User: The target is an ASCH domain-containing protein from the Microgenomates group.

Target sequence: MSKWLLKFASYKQKDDIFNMVKSGEKTIETRPYDPRKKRNYSIVKPGDILIFYSLDSKKRIEKIATFIHIYNSVEEMVRTEPVDNIFPGIKTPENLLKVYEEVKKKWGKSYANKLEKYGIVAIGFR

Starting nanobody, numbered sequentially: QVQLQESGGGLVQAGGSLRLSCAASGSPSRIRGMGWYRQAPGKQREFVAISYGFLKIYAGSVKGRFTISRDNAKNTVYLQMNSLEPEDTAVYYCNVGYGKDEYWGQGTQVTVSA

Folding the sequences together gives this model.
């Protein structure tokens, strides 16, 4: 059983994503796939502990990983996963793609380059 | 049940501006995304903009001209529409995610004359 730290930057909107994890509305977290590292998110296993941590409020919550899916692209992922479970309130694959375009701008080029070159990991949890 | 109160539509000349508002009832902590869709006569309803946490997402046709903003204390989303063109003529519908549910406003007519 491994533990994984998953940080959220809860910007000025007061832990919105953290609260969606806490409420059970968000049940899938995503991270760029980075196969160059031995310890990367693709080796998360069902039963592992996911520690969600808010950088702004310093609060944390633990969840249990239920599945790990690796996709070659964000487009593949949004066509396969239930998008409302990744970003509650985003109802269509097309809109979730737009979300990831904005996220790439805010998280910087290392994040964007990994998504484009290697793909994305979806981690289900309860 | 969430109730939505929309306002701010009307008639404006091309190049003009309008500001739409949509206030939602219910608990602020359950509001997820707030945004706007529009439907022109004879066309399907199309996405305009959504405010989701720190993210602001726009349809390509309005990017740079429309600005979405949100007052979380009032559960209210605003759409500032600048440089309006006749093709922006439509009924604009507020759309709110509340927990797992989705709510729609009754629609606000925006008419842009040449």
């Amino acid at each position: 059983m491994s533990k994984w730290l998953l940080k959220f930057a809860s910007y000025k909107q007061k832990d919105d994503i953290f609260n969606m994890v806490k409420s059970g509305e968000k049940t899938i977290e995503t991270r760029p796939y980075d196969p160059r590292k031995k310890r990367n998110y693709s080796i998360v296993k069902p039963g592992d502990i996911l520690i969600f941590y808010s950088l702004d409020s310093k609060k944390r919550i633990e969840k249990i990983a239920t599945f790990i899916h690796i996709y070659n692209s964000v487009e593949e992922m949004v066509r396969t996963e239930p998008v409302d479970n990744i970003f509650p309130g985003i109802k269509t694959p097309e809109n979730l793609l737009k979300v990831y375009e904005e996220v790439k701008k805010k998280w910087g080029k290392s994040y964007a380059n990994k998504l484009e070159k290697y793909g994305i990991v979806a981690i289900g949890f309860r | 049940q969430v109730q939505l109160q929309e306002s701010g539509g009307g008639l404006v000349q091309a190049g003009g501006s309008l500001r739409l508002s949509c206030a939602a009832s219910g608990s602020p902590s359950r509001i997820r995304g707030m945004g706007w869709y529009r439907q022109a006569p004879g066309k399907q309803r199309e996405f305009v903009a959504i405010s989701y946490g720190f993210l602001k997402i726009y349809a390509g046709s309005v990017k740079g001209r429309f600005t979405i903003s949100r007052d979380n204390a009032k559960n209210t989303v605003y759409l500032q529409m600048n440089s309006l063109e006749p093709e922006d003529t439509a009924v604009y519908y507020c759309n709110v995610g509340y927990g797992k549910d989705e709510y729609w406003g009754q629609g606000t007519q925006v008419t842009v004359s040449a």

Reply: All structures and binding effects discussed here are predicted by computation rather than measured.

User: What does p.Ile57Tyr do in the binder's CDR2?

Reply: The modelled interface deteriorates sharply. Ile57 rests against target Lys98 and Val99, whereas the variant cannot be placed reliably. A large aromatic ring may fit poorly against this helix.

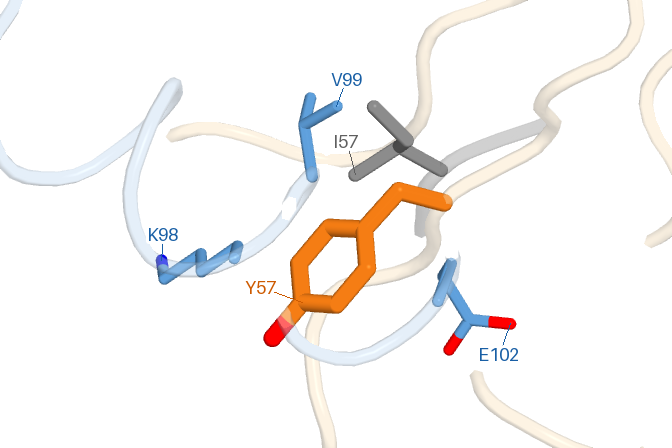
The p.Ile57Tyr site with target Lys98, Val99 and Glu102, showing the old side chain in gray, the new in orange and the target in blue. Dashes in these pictures mark polar contacts in a single prediction; some don't hold up in repeat predictions, and the text doesn't count them.

User: What about p.Tyr52Arg, p.Gly53Tyr and p.Phe54Ser together?

Reply: This variant is far inferior by the score, with no dependable binding geometry. Binder Tyr52 normally contacts target Met20 and the Phe87 to Ile90 loop, hydrogen-bonding to the Pro88 backbone. Binder Phe54 meets target Tyr11 and Lys106, while Gly53 grazes target Gln13. Losing both rings plausibly hurts, though the mutations cannot be judged separately.

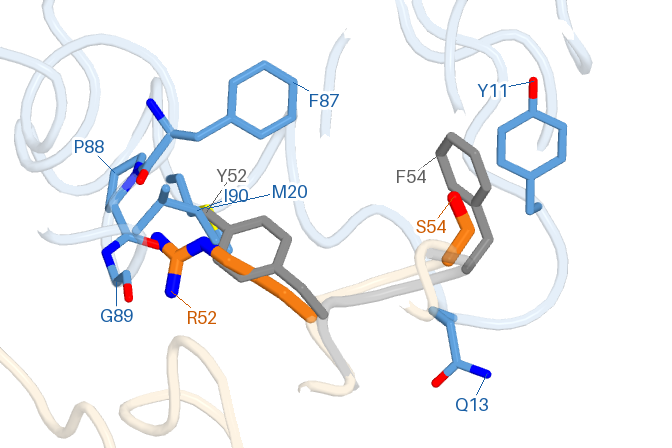
Mutations p.Tyr52Arg and p.Phe54Ser laid onto the earlier pose, with target Tyr11, Met20 and Phe87 to Ile90.

User: And p.Tyr52Gln with p.Gly99Asp?

Reply: The modelled interface deteriorates greatly, and the binder's placement becomes uncertain. Glutamine lacks tyrosine's broad packing surface, while aspartate puts a negative charge where CDR3's Gly99 brushes target Glu25. Either could be responsible.

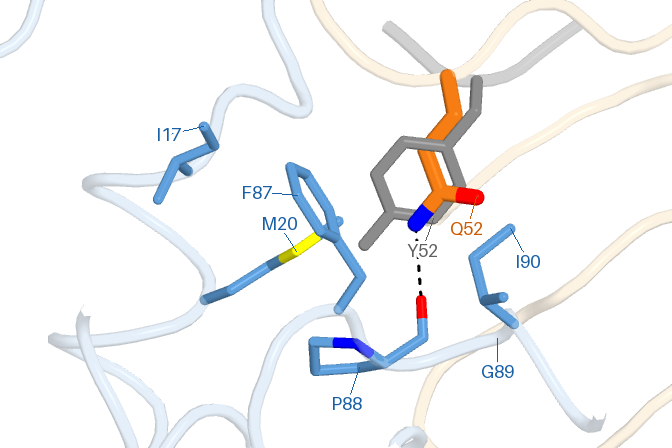
The p.Tyr52Gln site with target Ile17, Met20 and Phe87 to Ile90.

User: How does p.Lys100Arg fare in CDR3?

Reply: It is about level by the score, so the starting design remains the incumbent. Lys100 lies against target Glu25 and hydrogen-bonds to Asn85. Arginine keeps that bond and adds a salt bridge to target Asp84, plus backbone-mediated hydrogen bonds with Glu25 and Lys91. The contacts do not explain why this brings no gain.

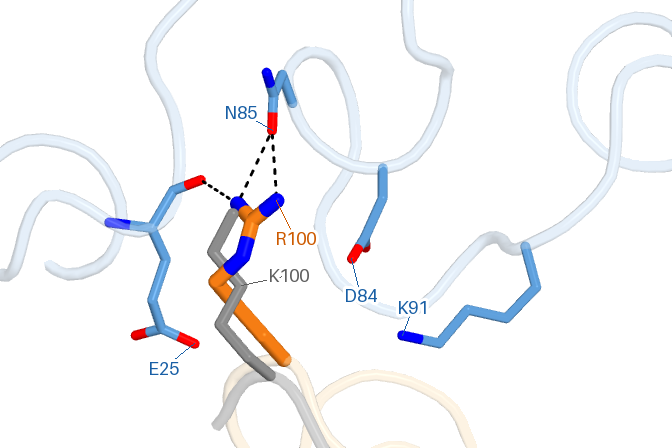
The p.Lys100Arg site with target Glu25, Asp84, Asn85 and Lys91.

User: What happens with p.Ile50Leu, p.Tyr52Arg and p.Phe54Ala?

Reply: The result is far inferior by the score, and no reliable complex emerges. Binder Ile50 only skims target Gly89 and Ile90, so removing the aromatic contacts at 52 and 54 seems the likelier cause.

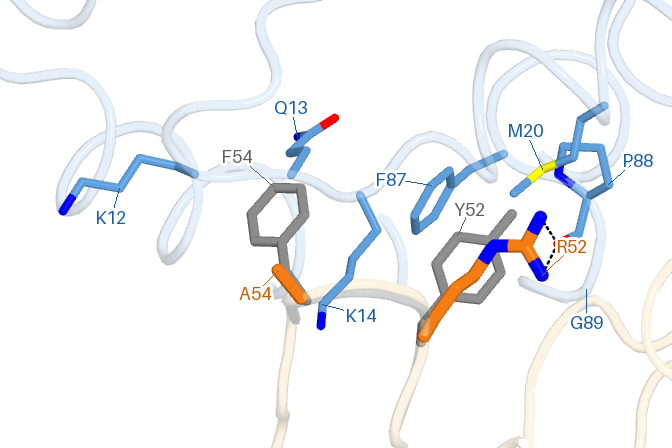
Mutations p.Tyr52Arg and p.Phe54Ala with target Gln13, Met20, Phe87 and Pro88.

User: How about p.Tyr52Phe, p.Phe54Val and p.Gly99Thr?

Reply: Again the modelled interface deteriorates severely, leaving the binder without a trustworthy position. Phenylalanine cannot make Tyr52's hydrogen bond to target Pro88, valine offers less surface to target Tyr11 and Lys106, and threonine adds bulk near target Glu25. Their separate costs are unknown.

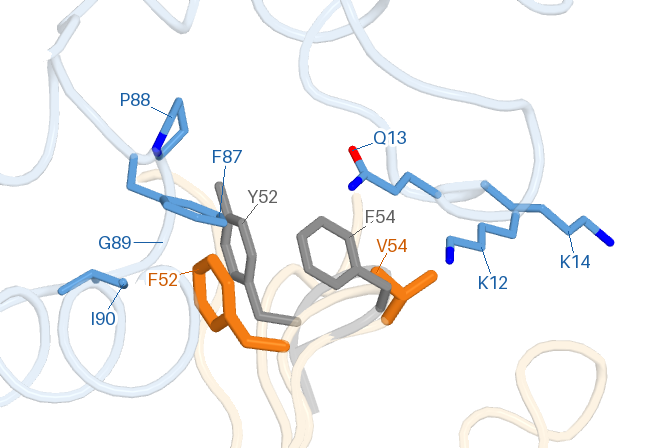
Mutations p.Tyr52Phe and p.Phe54Val with target Lys12 to Lys14 and Phe87 to Ile90.

User: What does p.Arg32His do in CDR1?

Reply: The modelled interface holds roughly steady, and the incumbent stays. Both side chains contact target Met20 and Pro88. Histidine replaces the salt bridge to target Glu25 with packing and a hydrogen bond, suggesting that a full positive charge is dispensable here.

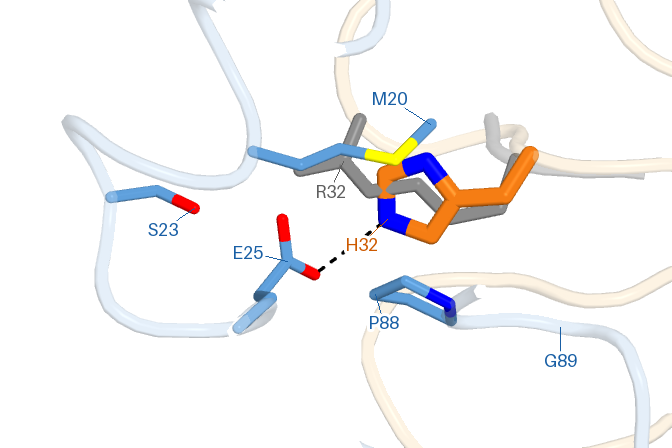
The p.Arg32His site with target Met20, Glu25 and Pro88.

User: And p.Gly97Ala in CDR3?

Reply: The modelled interface improves, making this the new incumbent. Glycine has no persistent target contact, but alanine sits against target Gly89. Because that residue has no side chain, a methyl group can approach its backbone closely, probably filling a small gap. Binder Ile57 also gains contact with target Glu102.

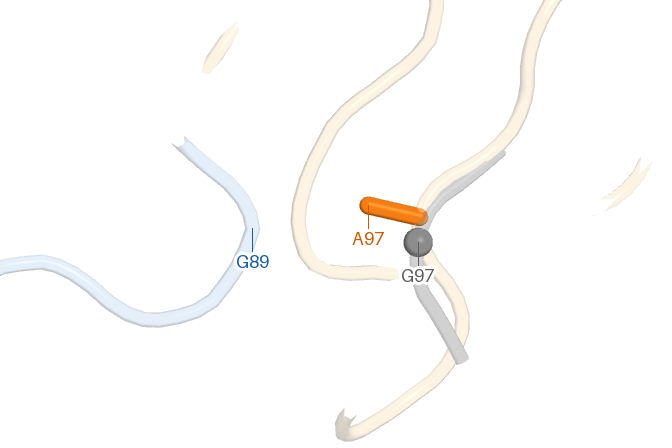
The p.Gly97Ala site with target Gly89.

User: What comes of p.Phe54Leu, p.Gly99Asp and p.Lys100Leu?

Reply: This variant is far inferior by the score and cannot be positioned with confidence. In the incumbent, Phe54 meets target Tyr11, Gln13 and Lys106, and Lys100 now forms a salt bridge with target Asp84 alongside its Asn85 hydrogen bond. Leucines supply neither the ring nor the charge, and Asp99 may repel target Glu25. Any of these could contribute.

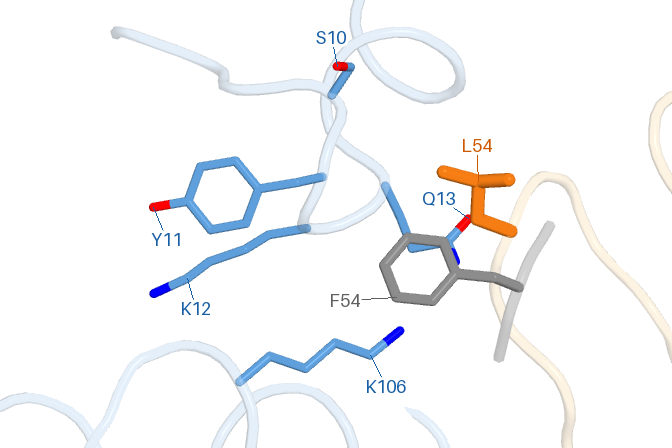
The p.Phe54Leu site with target Tyr11, Gln13 and Lys106.

User: What about p.Tyr58Phe?

Reply: It is essentially tied by the score and is not kept. Either ring only grazes target Lys98, so the hydroxyl appears to matter little.

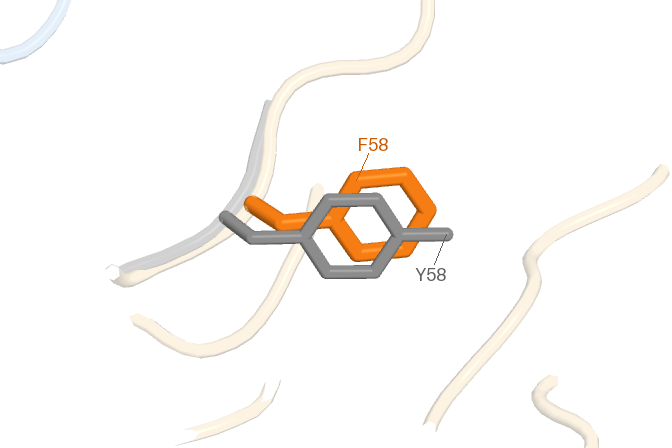
The p.Tyr58Phe site, with no target residue near enough to draw.

User: How do p.Gly33Ser and p.Lys56Asn fare?

Reply: The pair is superior by the score, and both join Ala97 in the incumbent. Where binder Gly33 has no lasting contact, serine hydrogen-bonds to the backbone of target Gly89. Position 56 stays at the fringe of target Glu102. Meanwhile, binder Lys100 trades its backbone hydrogen bond with target Lys91 for a bond to the Glu25 backbone. The serine is a plausible source of the gain, but its effect is not isolated.

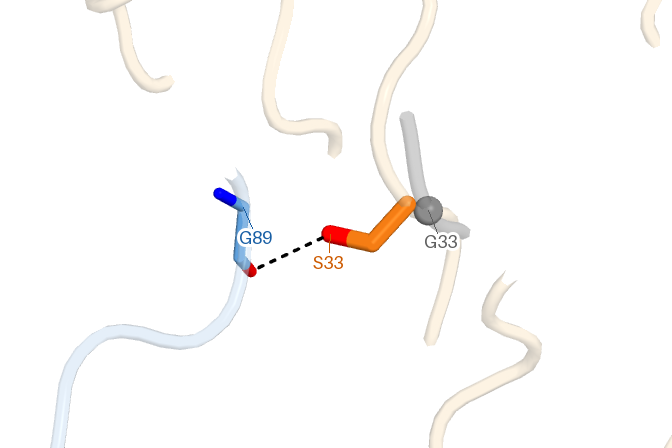
The p.Gly33Ser site with target Gly89.

User: What happens with p.Ile50Leu, p.Gly53Met and p.Phe54Tyr?

Reply: The modelled interface improves, and all three are carried forward. Met53 reaches target Asp16 and Ile17, a helical patch that glycine leaves uncovered. Tyr54 lies against target Tyr11 and Lys106, whereas the preceding incumbent's Phe54 meets Lys12 and Gln13. Leu50, like isoleucine, only skims target Gly89 and Ile90.

Nearby, binder Leu55 picks up target Glu102, and binder Ile57 exchanges that contact for Asn95. Extra nonpolar packing with a retained ring may explain the gain, though the credit belongs to the set.

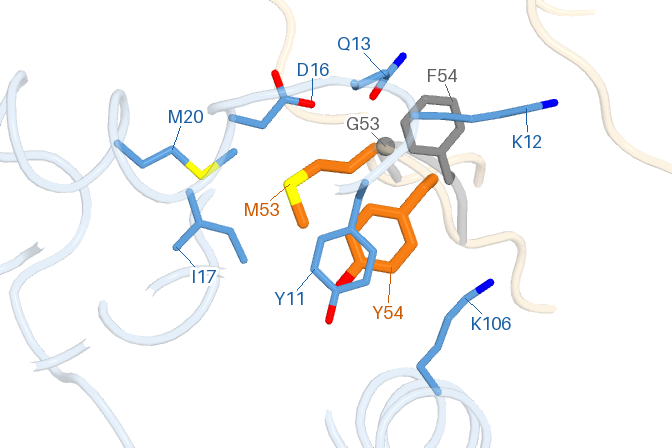
Mutations p.Gly53Met and p.Phe54Tyr with target Tyr11, Asp16, Ile17 and Lys106.

User: And p.Tyr52His?

Reply: By the score it is about equal, so Tyr52 stays. Histidine preserves the hydrogen bond to the target's Pro88 backbone and the contacts with Phe87, Gly89 and Ile90, though packing against Pro88 is lost. Binder Ser33 also settles against target Gly89. A ring bearing a hydrogen-bond donor may be what this site needs.

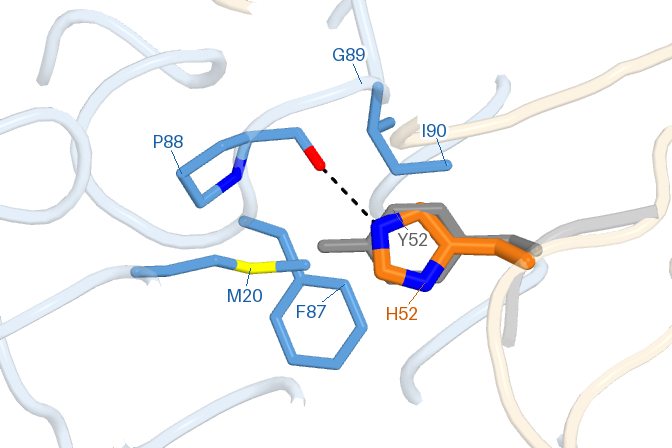
The p.Tyr52His site with target Met20 and Phe87 to Ile90.

User: What do p.Ser33Thr and p.Gly99Glu do?

Reply: The modelled interface deteriorates, and neither is kept. Threonine touches target Gly89 but loses serine's hydrogen bond. Glu99 presses against target Glu25, which glycine merely brushes, bringing like charges together. Binder Tyr52 also loses packing with target Pro88 and Gly89. Both crowding and repulsion are plausible causes.

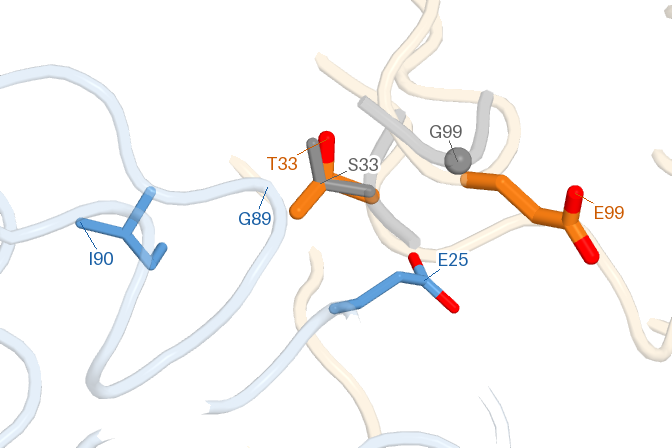
Mutations p.Ser33Thr and p.Gly99Glu with target Glu25, Gly89 and Ile90.

User: How about p.Ser33Val with p.Ala59Tyr?

Reply: This pair is far inferior by the score. Valine contacts target Gly89 but has no hydroxyl to bond with it, while position 59 remains marginal to target Lys98. Binder Tyr52 and Ala97 lose their Gly89 contacts, and binder Arg32 loses target Pro88. A new salt bridge from binder Arg30 to target Asp16 does not compensate. The branched valine may wedge the target loop away, although Tyr59 could share the blame.

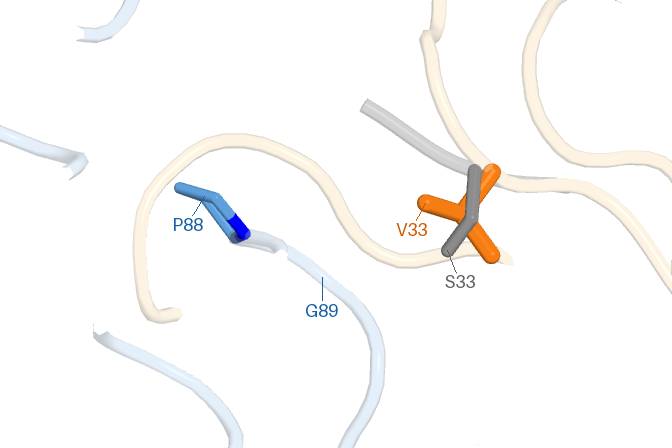
The p.Ser33Val site with target Pro88 and Gly89.

User: And p.Ile57Trp with p.Lys100Glu?

Reply: The modelled interface deteriorates sharply. Tryptophan keeps isoleucine's contacts with target Asn95, Lys98 and Val99, adding Ile90 and a hydrogen bond to Asn95, and binder Arg32 gains target Gly89. However, the binder's framework Phe47 loses Asn95 and Lys98. Glu100 gives up lysine's contact with target Glu25 and makes a backbone hydrogen bond to Lys91. The bulky ring may displace Phe47, and the acid may be unwelcome near target Glu25 and Asp84.

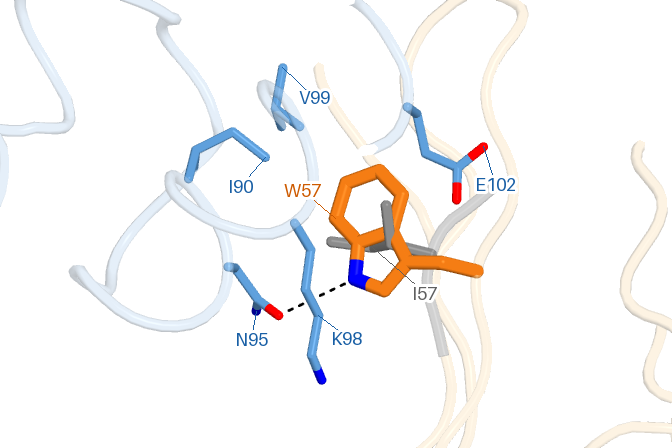
The p.Ile57Trp site with target Ile90, Asn95, Lys98 and Val99.

User: Which design is best overall?

Reply: The incumbent carrying p.Gly33Ser, p.Ile50Leu, p.Gly53Met, p.Phe54Tyr, p.Lys56Asn and p.Gly97Ala. It is far superior to the start by the score, and its interface is predicted with confidence.

Its sequence: QVQLQESGGGLVQAGGSLRLSCAASGSPSRIRSMGWYRQAPGKQREFVALSYMYLNIYAGSVKGRFTISRDNAKNTVYLQMNSLEPEDTAVYYCNVAYGKDEYWGQGTQVTVSA

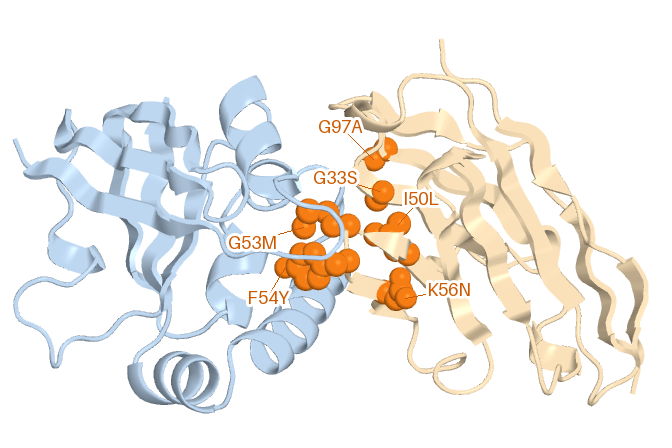
The whole final complex, with the target pale blue, the binder pale orange and side chains that differ from the start as orange spheres.

User: What does this target want from a binder?

Reply: The predictions favor a close fit around the target's Phe87 to Ile90 loop. On the binder, that means a hydrogen-bonding ring at 52, tyrosine or histidine, with alanine at 97 and serine at 33 beside target Gly89. Arginine or histidine at 32 links this loop to target Met20 and Glu25.

Around that core, they favor methionine at 53 against target Asp16 and Ile17, an aromatic at 54 against target Tyr11 and Lys106, and binder Phe47, Leu55 and Ile57 along the target's Asn95 to Lys106 stretch. Lysine or arginine suits position 100.

They disfavor large aromatics at 57, branched residues at 33, acids at 99 or 100, and loss of the rings at 52 and 54. Most of these warnings, like the preferences at 33, 53 and 54, rest on combined mutations and remain inferences.